# Shaping a minibinder against a bacterial tRNA methyltransferase

Our starting design was an 86-residue helical minibinder, set against a bacterial tRNA (cytidine(34)-2'-O)-methyltransferase. All structures and outcomes here were computed, and none was measured.

Target: MNIVLIEPQIPQNTGNIARICAATGSPLHLVGKLGFKTDDKHLKRAGLDYWQYLDISYYDNFGNFERQVSGTGHFYFITTRGNKVYAEVSFKADDYLIFGSETSGLPETLRSRPGDCYLRIPMIEEARSLNLANSVGIVLYEALRQGGFVNCQPFP

Starting binder: SEAEEIKAKLKALKERFKEAGPDDEQTVHTFNKLIIEANMRIAYAAANGMDEEARELIVALIDANQDYYDMLEAEWREELRRRAGQ

The predicted pose of the binder on its target:
């Protein structure tokens, strides 16, 4: 599975997600203006021993990302306003799970594109945002379950 | 059961963060490992029709790590304030 974070703002969240991605063989894509530098010690520390196993890519904006990955897998945008529950879709190994920023969610231009798939996590209380790393974990592991956990490896 | 074991570990870890703080590397490492274990168990429970166990694990997971993530966000905002003050 491909994990895509659009404009992530908190390096510790991205670091925790990177560990999950490394542990599951899930490529990580960071898109747009980050809230931190890629050499920030808070990001590196959260990654710990797993940075050497991480498949991570950086993109200036969503247009550049979309052009580079065009035709490789389906896009699924995870948002509180999604019109399908995430578990209602059949994920393929090359699909993309796309998440917005901690502070603003999805950018305006990505919130309702015609022909795109928007998924929600139905067990989330709307009074407070679910943390980004929690959202990634829930949706990623459902997608991996559907594929039989083929690429998951035990943590040391 | 594995579910009860995971819930107990999440509860214990939540208390450890209050004592050691969000920067303790051993606590953070243990927490990251437990997040993976919990998510795998949730997926297993959901796949086998164990809906109440899945729900209870999700609640325990969010309860344990939402407070941790709130502390990280607060520290990051303070760090940004320090950097802007220079």
């Amino acid at each position: 599975m491909n994990i895509v974070l659009i404009e992530p703002q908190i390096p510790q969240n991205t670091g925790n997600i990177a560990r999950i991605c490394a542990a599951t063989g899930s490529p990580l894509h960071l898109v747009g203006k980050l809230g931190f530098k890629t050499d920030d010690k808070h990001l590196k520390r959260a990654g710990l021993d797993y940075w050497q196993y991480l498949d991570i890519s950086y993109y200036d904006n969503f247009g550049n990302f979309e052009r580079q990955v065009s035709g490789t897998g389906h896009f699924y945008f995870i948002t509180t306003r999604g019109n399908k529950v995430y578990a209602e879709v059949s994920f393929k190994a090359d699909d993309y799970l796309i998440f917005g920023s901690e502070t603003s969610g999805l950018p305006e231009t990505l919130r309702s594109r015609p022909g795109d798939c928007y998924l929600r996590i139905p067990m989330i209380e709307e009074a407070r945002s679910l943390n980004l790393a929690n959202s990634v974990g829930i949706v990623l592991y459902e997608a991996l379950r559907q594929g039989g956990f083929v690429n998951c490896q035990p943590f040391p | 059961s594995e579910a009860e074991e995971i819930k107990a570990k999440l509860k214990a870890l939540k208390e450890r963060f209050k004592e050691a703080g969000p920067d303790d590397e051993q606590t953070v490492h243990t927490f990251n490992k437990l997040i993976i274990e919990a998510n795998m168990r949730i997926a297993y429970a959901a796949a086998n029709g164990m809906d109440e166990e899945a729900r209870e694990l999700i609640v325990a997971l969010i309860d344990a790590n939402q407070d941790y993530y709130d502390m990280l966000e607060a520290e990051w905002r303070e760090e940004l304030r320090r950097r802007a003050g220079q």

The binder's second helix lay across target R19, G137, Y141 and R145. Its third ran from target L130 and N134 toward I10, P11 and H42. Each trial modified the incumbent, the best design so far.

## Trial 1: Positions 31 and 65

We began with F to L at position 31 and N to T at position 65. F31 had no steady target contact, while N65 hydrogen-bonded to target N134.

The pair was predicted to stabilize the complex, and both were kept. T65 retained the hydrogen bond, L31 made no steady contact, and binder D23 lost its salt bridge to target R45. These contacts did not explain the gain.

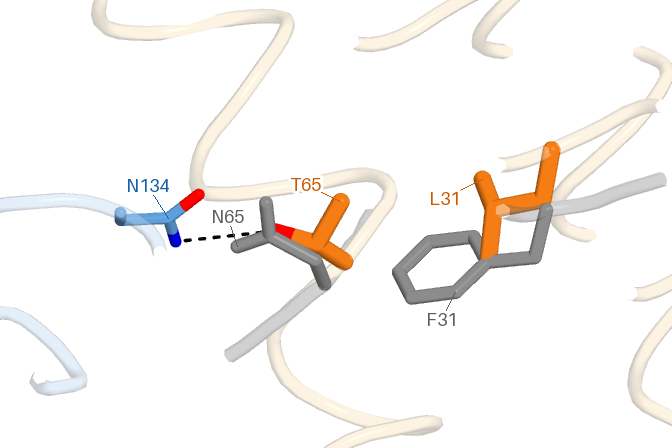
N to T at position 65 and F to L at position 31, with target N134; old side chains are gray, new ones orange and target residues blue. Throughout, dashed lines are the polar contacts of just the one model drawn; the text goes by what most predictions agree on, which may be fewer bonds.

## Trial 2: Positions 47 and 58

Next came A to G at position 47 and I to R at position 58. A47 rested against target R145, and I58 grazed target I138.

The model indicated improved binding, so both were carried forward. G47 largely let go of R145, while R58 packed against I138. Arginine's long aliphatic stem may have supplied reach that isoleucine lacked.

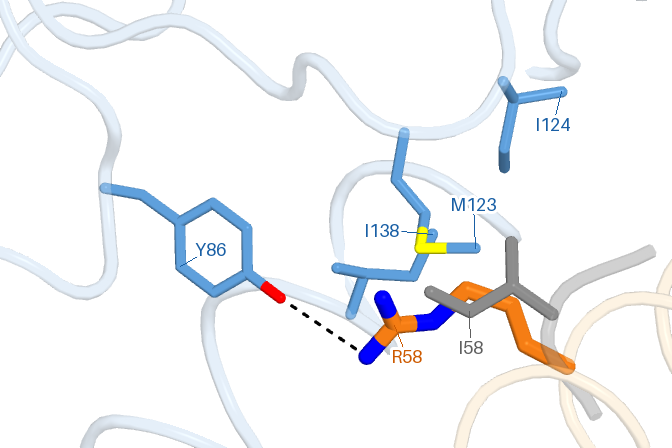
I to R at position 58, with target Y86, M123, I124 and I138.

## Trial 3: Positions 69 and 76

This trial combined Y to M at position 69 with W to Y at position 76. Y69 lay against target N131, A133 and N134. W76 hydrogen-bonded to the backbone of target Q9 and packed against I10, P11, F36, D40 and H42.

Carrying these, the binder was greatly impaired in predicted binding, and the incumbent stayed. M69 preserved its contacts, but Y76 held only H42, and binder R83 lost its salt bridge to target D40. The smaller ring at 76 seemed the likelier culprit.

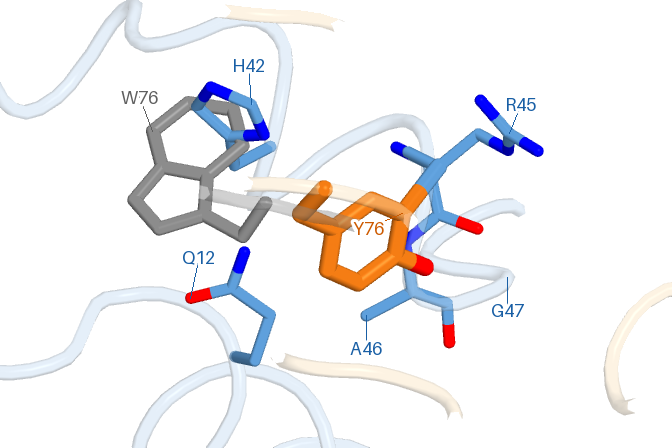
W to Y at position 76, the old binder laid onto the new pose, with target Q12, H42, R45, A46 and G47.

## Trial 4: Positions 39, 44 and 69

Here the substitutions were N to V at position 39, Y to L at position 44 and Y to M at position 69. N39 touched target Y141, Y44 brushed target R145, and Y69 lay against target N131, A133 and N134.

The prediction was a large improvement on the incumbent, and all three were adopted. V39 packed against target G137, I138 and Y141, L44 reached target F149, and M69 kept N131 and N134. Binder D23 and E25 also met target R45, and H29 hydrogen-bonded to target R19. A better fit to the hydrophobic patch plausibly helped, though no substitution could be credited alone.

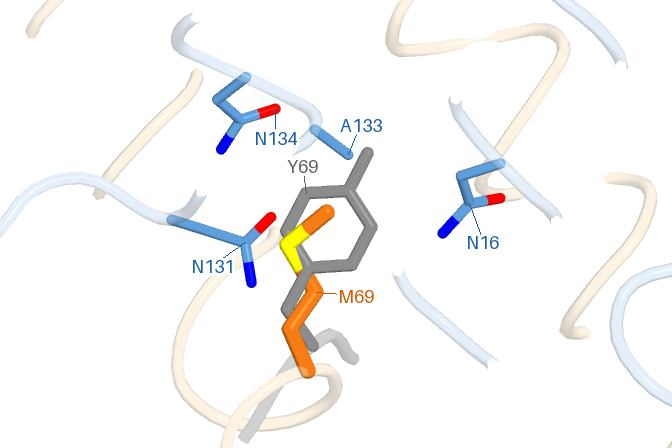
Y to M at position 69, with target N16, N131, A133 and N134.

## Trial 5: Positions 2, 40 and 76

We then had E to R at position 2, M to A at position 40 and W to Y at position 76. E2 had no steady target contact, M40 covered target Y141 and F149, and W76 sat among target Q9, I10, P11, F36, D40 and H42.

This variant was predicted to bind far worse and was dropped. R2 made no steady contact, and A40 lost F149. Y76 kept P11 and H42 and hydrogen-bonded to the backbone of target G35, which apparently could not repay the lost packing.

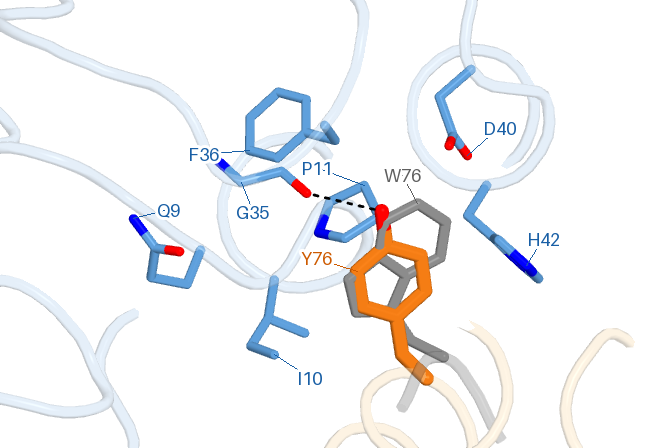
W to Y at position 76, with target Q9, I10, P11, G35, F36, D40 and H42.

## Trial 6: Positions 2 and 76

Now E to R at position 2 and W to Y at position 76 came without the change at 40. E2 had no steady partner, and W76 filled its site around target P11.

The pair destabilized the modelled complex, though less severely, and was discarded. Y76 again held target P11, H42 and the G35 backbone. With R2 still off the interface, tyrosine probably caused the loss. The steeper fall in trial 5 suggested that alanine at 40 carried its own cost.

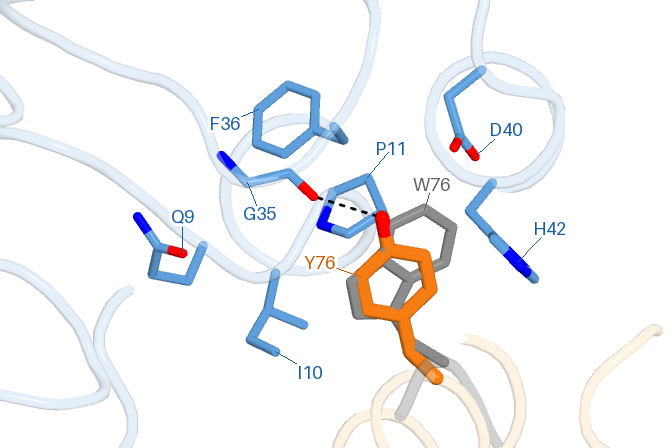
W to Y at position 76, with target Q9, I10, P11, G35, F36, D40 and H42.

## Trial 7: Positions 32 and 76

The next pair was N to D at position 32 and W to L at position 76. N32 hydrogen-bonded to the backbone of target N16 and leaned on R19, while W76 bonded to the target's Q9 backbone.

The model reported severely impaired binding, and neither was kept. The binder could not be placed reliably, so new contacts were unknown. Aspartate lacks asparagine's hydrogen-bond donor, and leucine lacks tryptophan's donor and broad ring; either could have mattered.

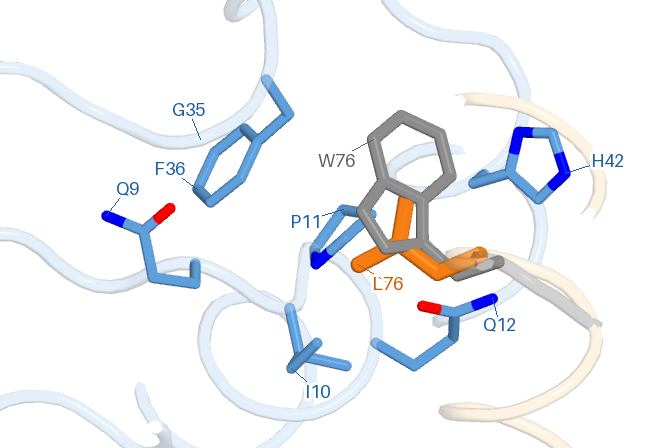
W to L at position 76, the variant laid onto the earlier design's pose, with target Q9, I10, P11, Q12, G35, F36 and H42.

## Trial 8: Positions 40 and 76

This time M to A at position 40 accompanied W to Y at position 76. M40 lay on target Y141 and F149, and W76 spanned from target Q9 to H42.

With these, predicted binding fell far below the incumbent's, and both were rejected. A40 traded F149 for target F155, and Y76 held P11, H42 and the G35 backbone. The resemblance to trial 5 suggested that position 2 had mattered little.

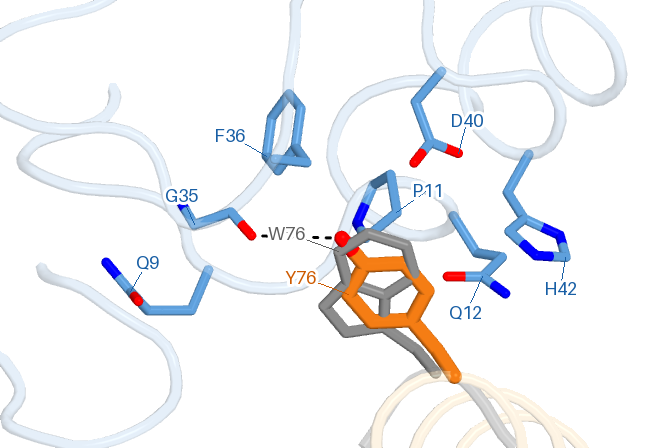
W to Y at position 76, with target Q9, P11, Q12, G35, F36, D40 and H42.

## Trial 9: Positions 40 and 69

We turned to M to Y at position 40 and M to F at position 69. M40 touched target Y141 and F149, and M69 touched target N131 and N134.

The computed result was a large regression, leaving the incumbent in place. Both rings kept those partners, Y40 adding target F155 and F69 adding target A133. Yet binder D23 and E25 lost their packing on target R45, and N32 lost its backbone bond. Rigid rings may have shifted the second helix.

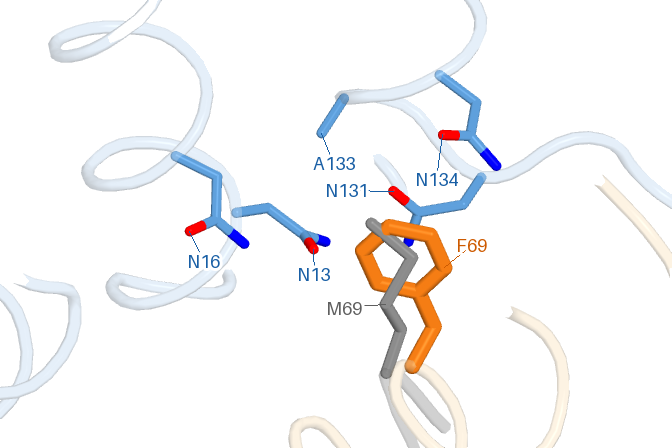
M to F at position 69, with target N13, N16, N131, A133 and N134.

## Trial 10: Positions 25 and 70

Here we had E to S at position 25 and D to L at position 70. E25 lay against target R45, and D70 formed a salt bridge with target R128.

The variant was expected to bind much worse and was set aside. Neither new residue held a steady contact, and binder Q66 lost contacts with target L130, N131 and N134. Removing acids that faced arginines probably weakened the electrostatic match.

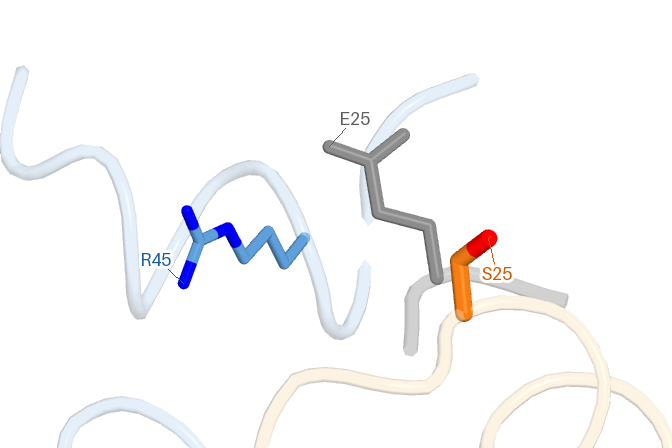
E to S at position 25, with target R45.

## Trial 11: Positions 39 and 79

Then came V to I at position 39 and E to D at position 79. V39 nestled against target G137, I138 and Y141, while E79 only skimmed target H42.

These substitutions strongly destabilized the predicted complex and were dropped. No dependable pose emerged. Isoleucine's extra carbon may have crowded the surface at G137, although D79 could not be excluded as a cause.

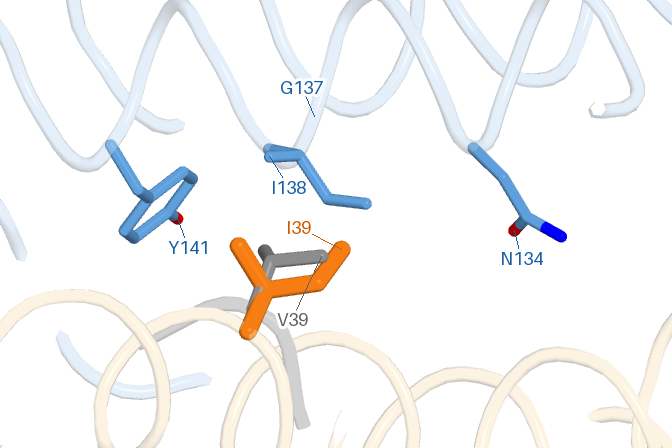
V to I at position 39, with target N134, G137, I138 and Y141.

## Trial 12: Positions 44 and 83

This trial paired L to T at position 44 with R to S at position 83. L44 packed against target F149, and R83 formed a salt bridge with target D40.

Modelled binding was badly impaired, so the incumbent stood. T44 only brushed target R145 and F149, and S83 had no steady partner. Both shorter, polar side chains apparently fell short of the target.

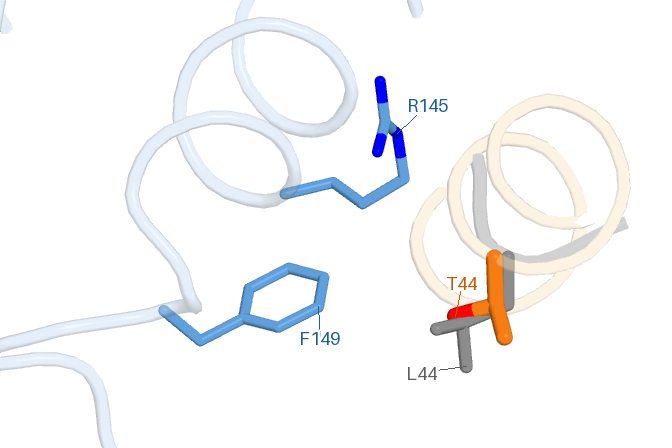
L to T at position 44, with target R145 and F149.

## Trial 13: Positions 69 and 76

Next were M to Y at position 69 and W to F at position 76. M69 touched target N131 and N134, and W76 bonded to the target's Q9 backbone while reaching F36 and H42.

So altered, the binder was far weaker in predicted binding and was not retained. Y69 added a hydrogen bond to N134. F76 lay against target Q9, I10 and T103, giving up the backbone bond and most of tryptophan's packing. That likely contributed, though undoing part of trial 4 may also have hurt.

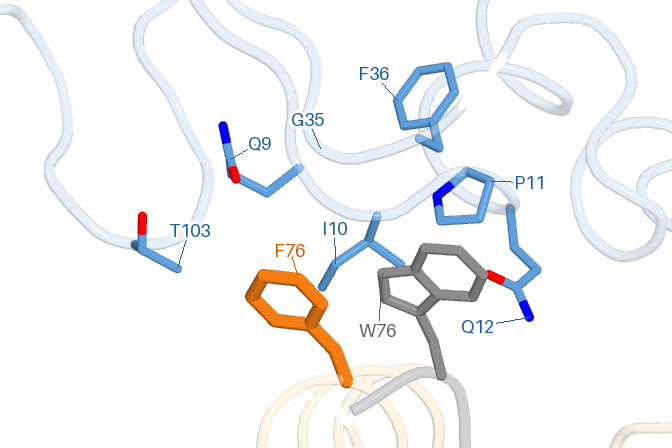
W to F at position 76, with target Q9, I10, P11, Q12, G35, F36 and T103.

## Trial 14: Positions 40, 71 and 76

Here M to A at position 40 joined M to E at position 71 and W to Y at position 76. M40 covered target Y141 and F149, M71 had no steady target contact, and W76 occupied its site around target P11.

The prediction was a steep regression, and none was adopted. A40 kept only Y141. Y76 held target I10, P11, H42 and the G35 backbone, but missed F36 and D40. E71 made no steady contact and evidently did not offset the lost packing.

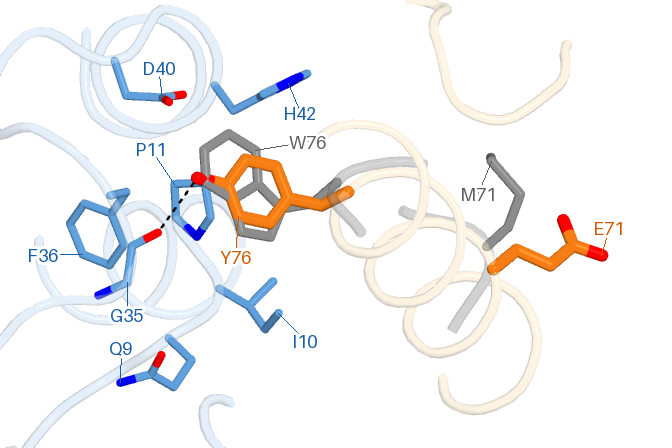
W to Y at position 76 and M to E at position 71, with target Q9, I10, P11, G35, F36, D40 and H42.

## Trial 15: Positions 39 and 43

This pair was V to N at position 39 and A to K at position 43. V39 met target G137, I138 and Y141, and A43 sat against target Y141 and R145.

The variant was predicted to bind far worse, with no trustworthy pose, and was discarded. Earlier designs had docked with N39, so suspicion fell on lysine, a long, positive side chain placed beside R145.

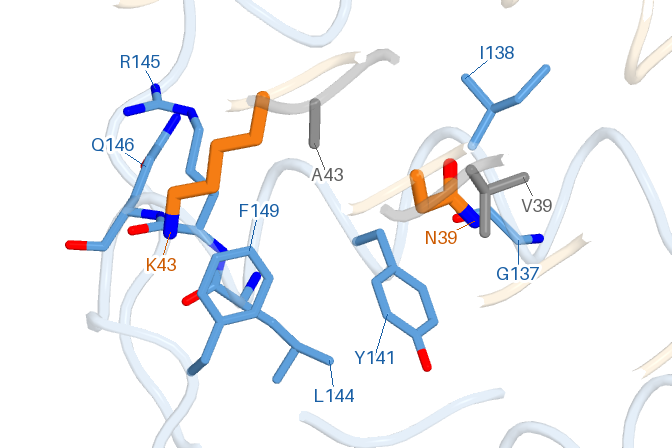
A to K at position 43 and V to N at position 39, the variant laid onto the earlier design's pose, with target G137, I138, Y141, L144, R145, Q146 and F149.

## What the target wanted

The best design came from trial 4 and carried L31, V39, L44, G47, R58, T65 and M69. Its modelled interface was confident, and its predicted binding was far better than the starting design's.

Final binder: SEAEEIKAKLKALKERFKEAGPDDEQTVHTLNKLIIEAVMRIALAAGNGMDEEARELRVALIDATQDYMDMLEAEWREELRRRAGQ

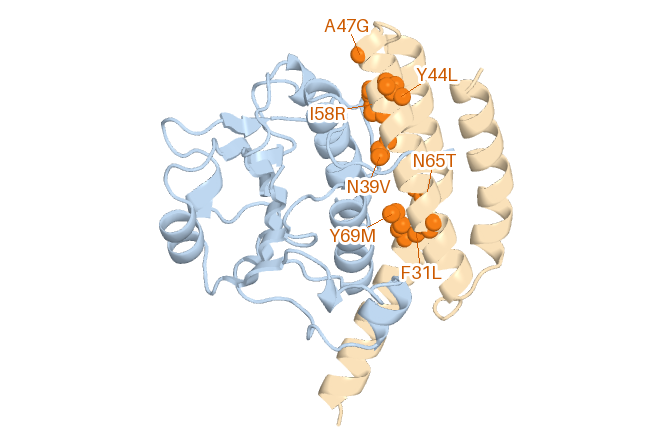
The whole final complex, with the target pale blue, the binder pale orange and side chains that differ from the start as orange spheres.

Substitutions always came in groups, so single-position lessons remained inferences. The predictions most consistently favored tryptophan at binder position 76, pairing broad packing with a hydrogen bond to the target's Q9 backbone. Every variant with tyrosine, phenylalanine or leucine there fared worse.

Along target G137, I138, Y141 and F149, they favored closely fitting nonpolar side chains: valine at 39, methionine at 40, alanine at 43 and leucine at 44. Flexible methionine suited 69, and R58 reached target I138. Around these, they favored hydrogen bonds from binder N32, T65 and Q66, acids at 25 and 70 facing target R45 and R128, and arginine at 83 facing target D40.

The predictions argued against extra bulk at 39 or 43, shrinking 40 or 44, aromatic rings at 40 and 69 together, and removing those charged partners.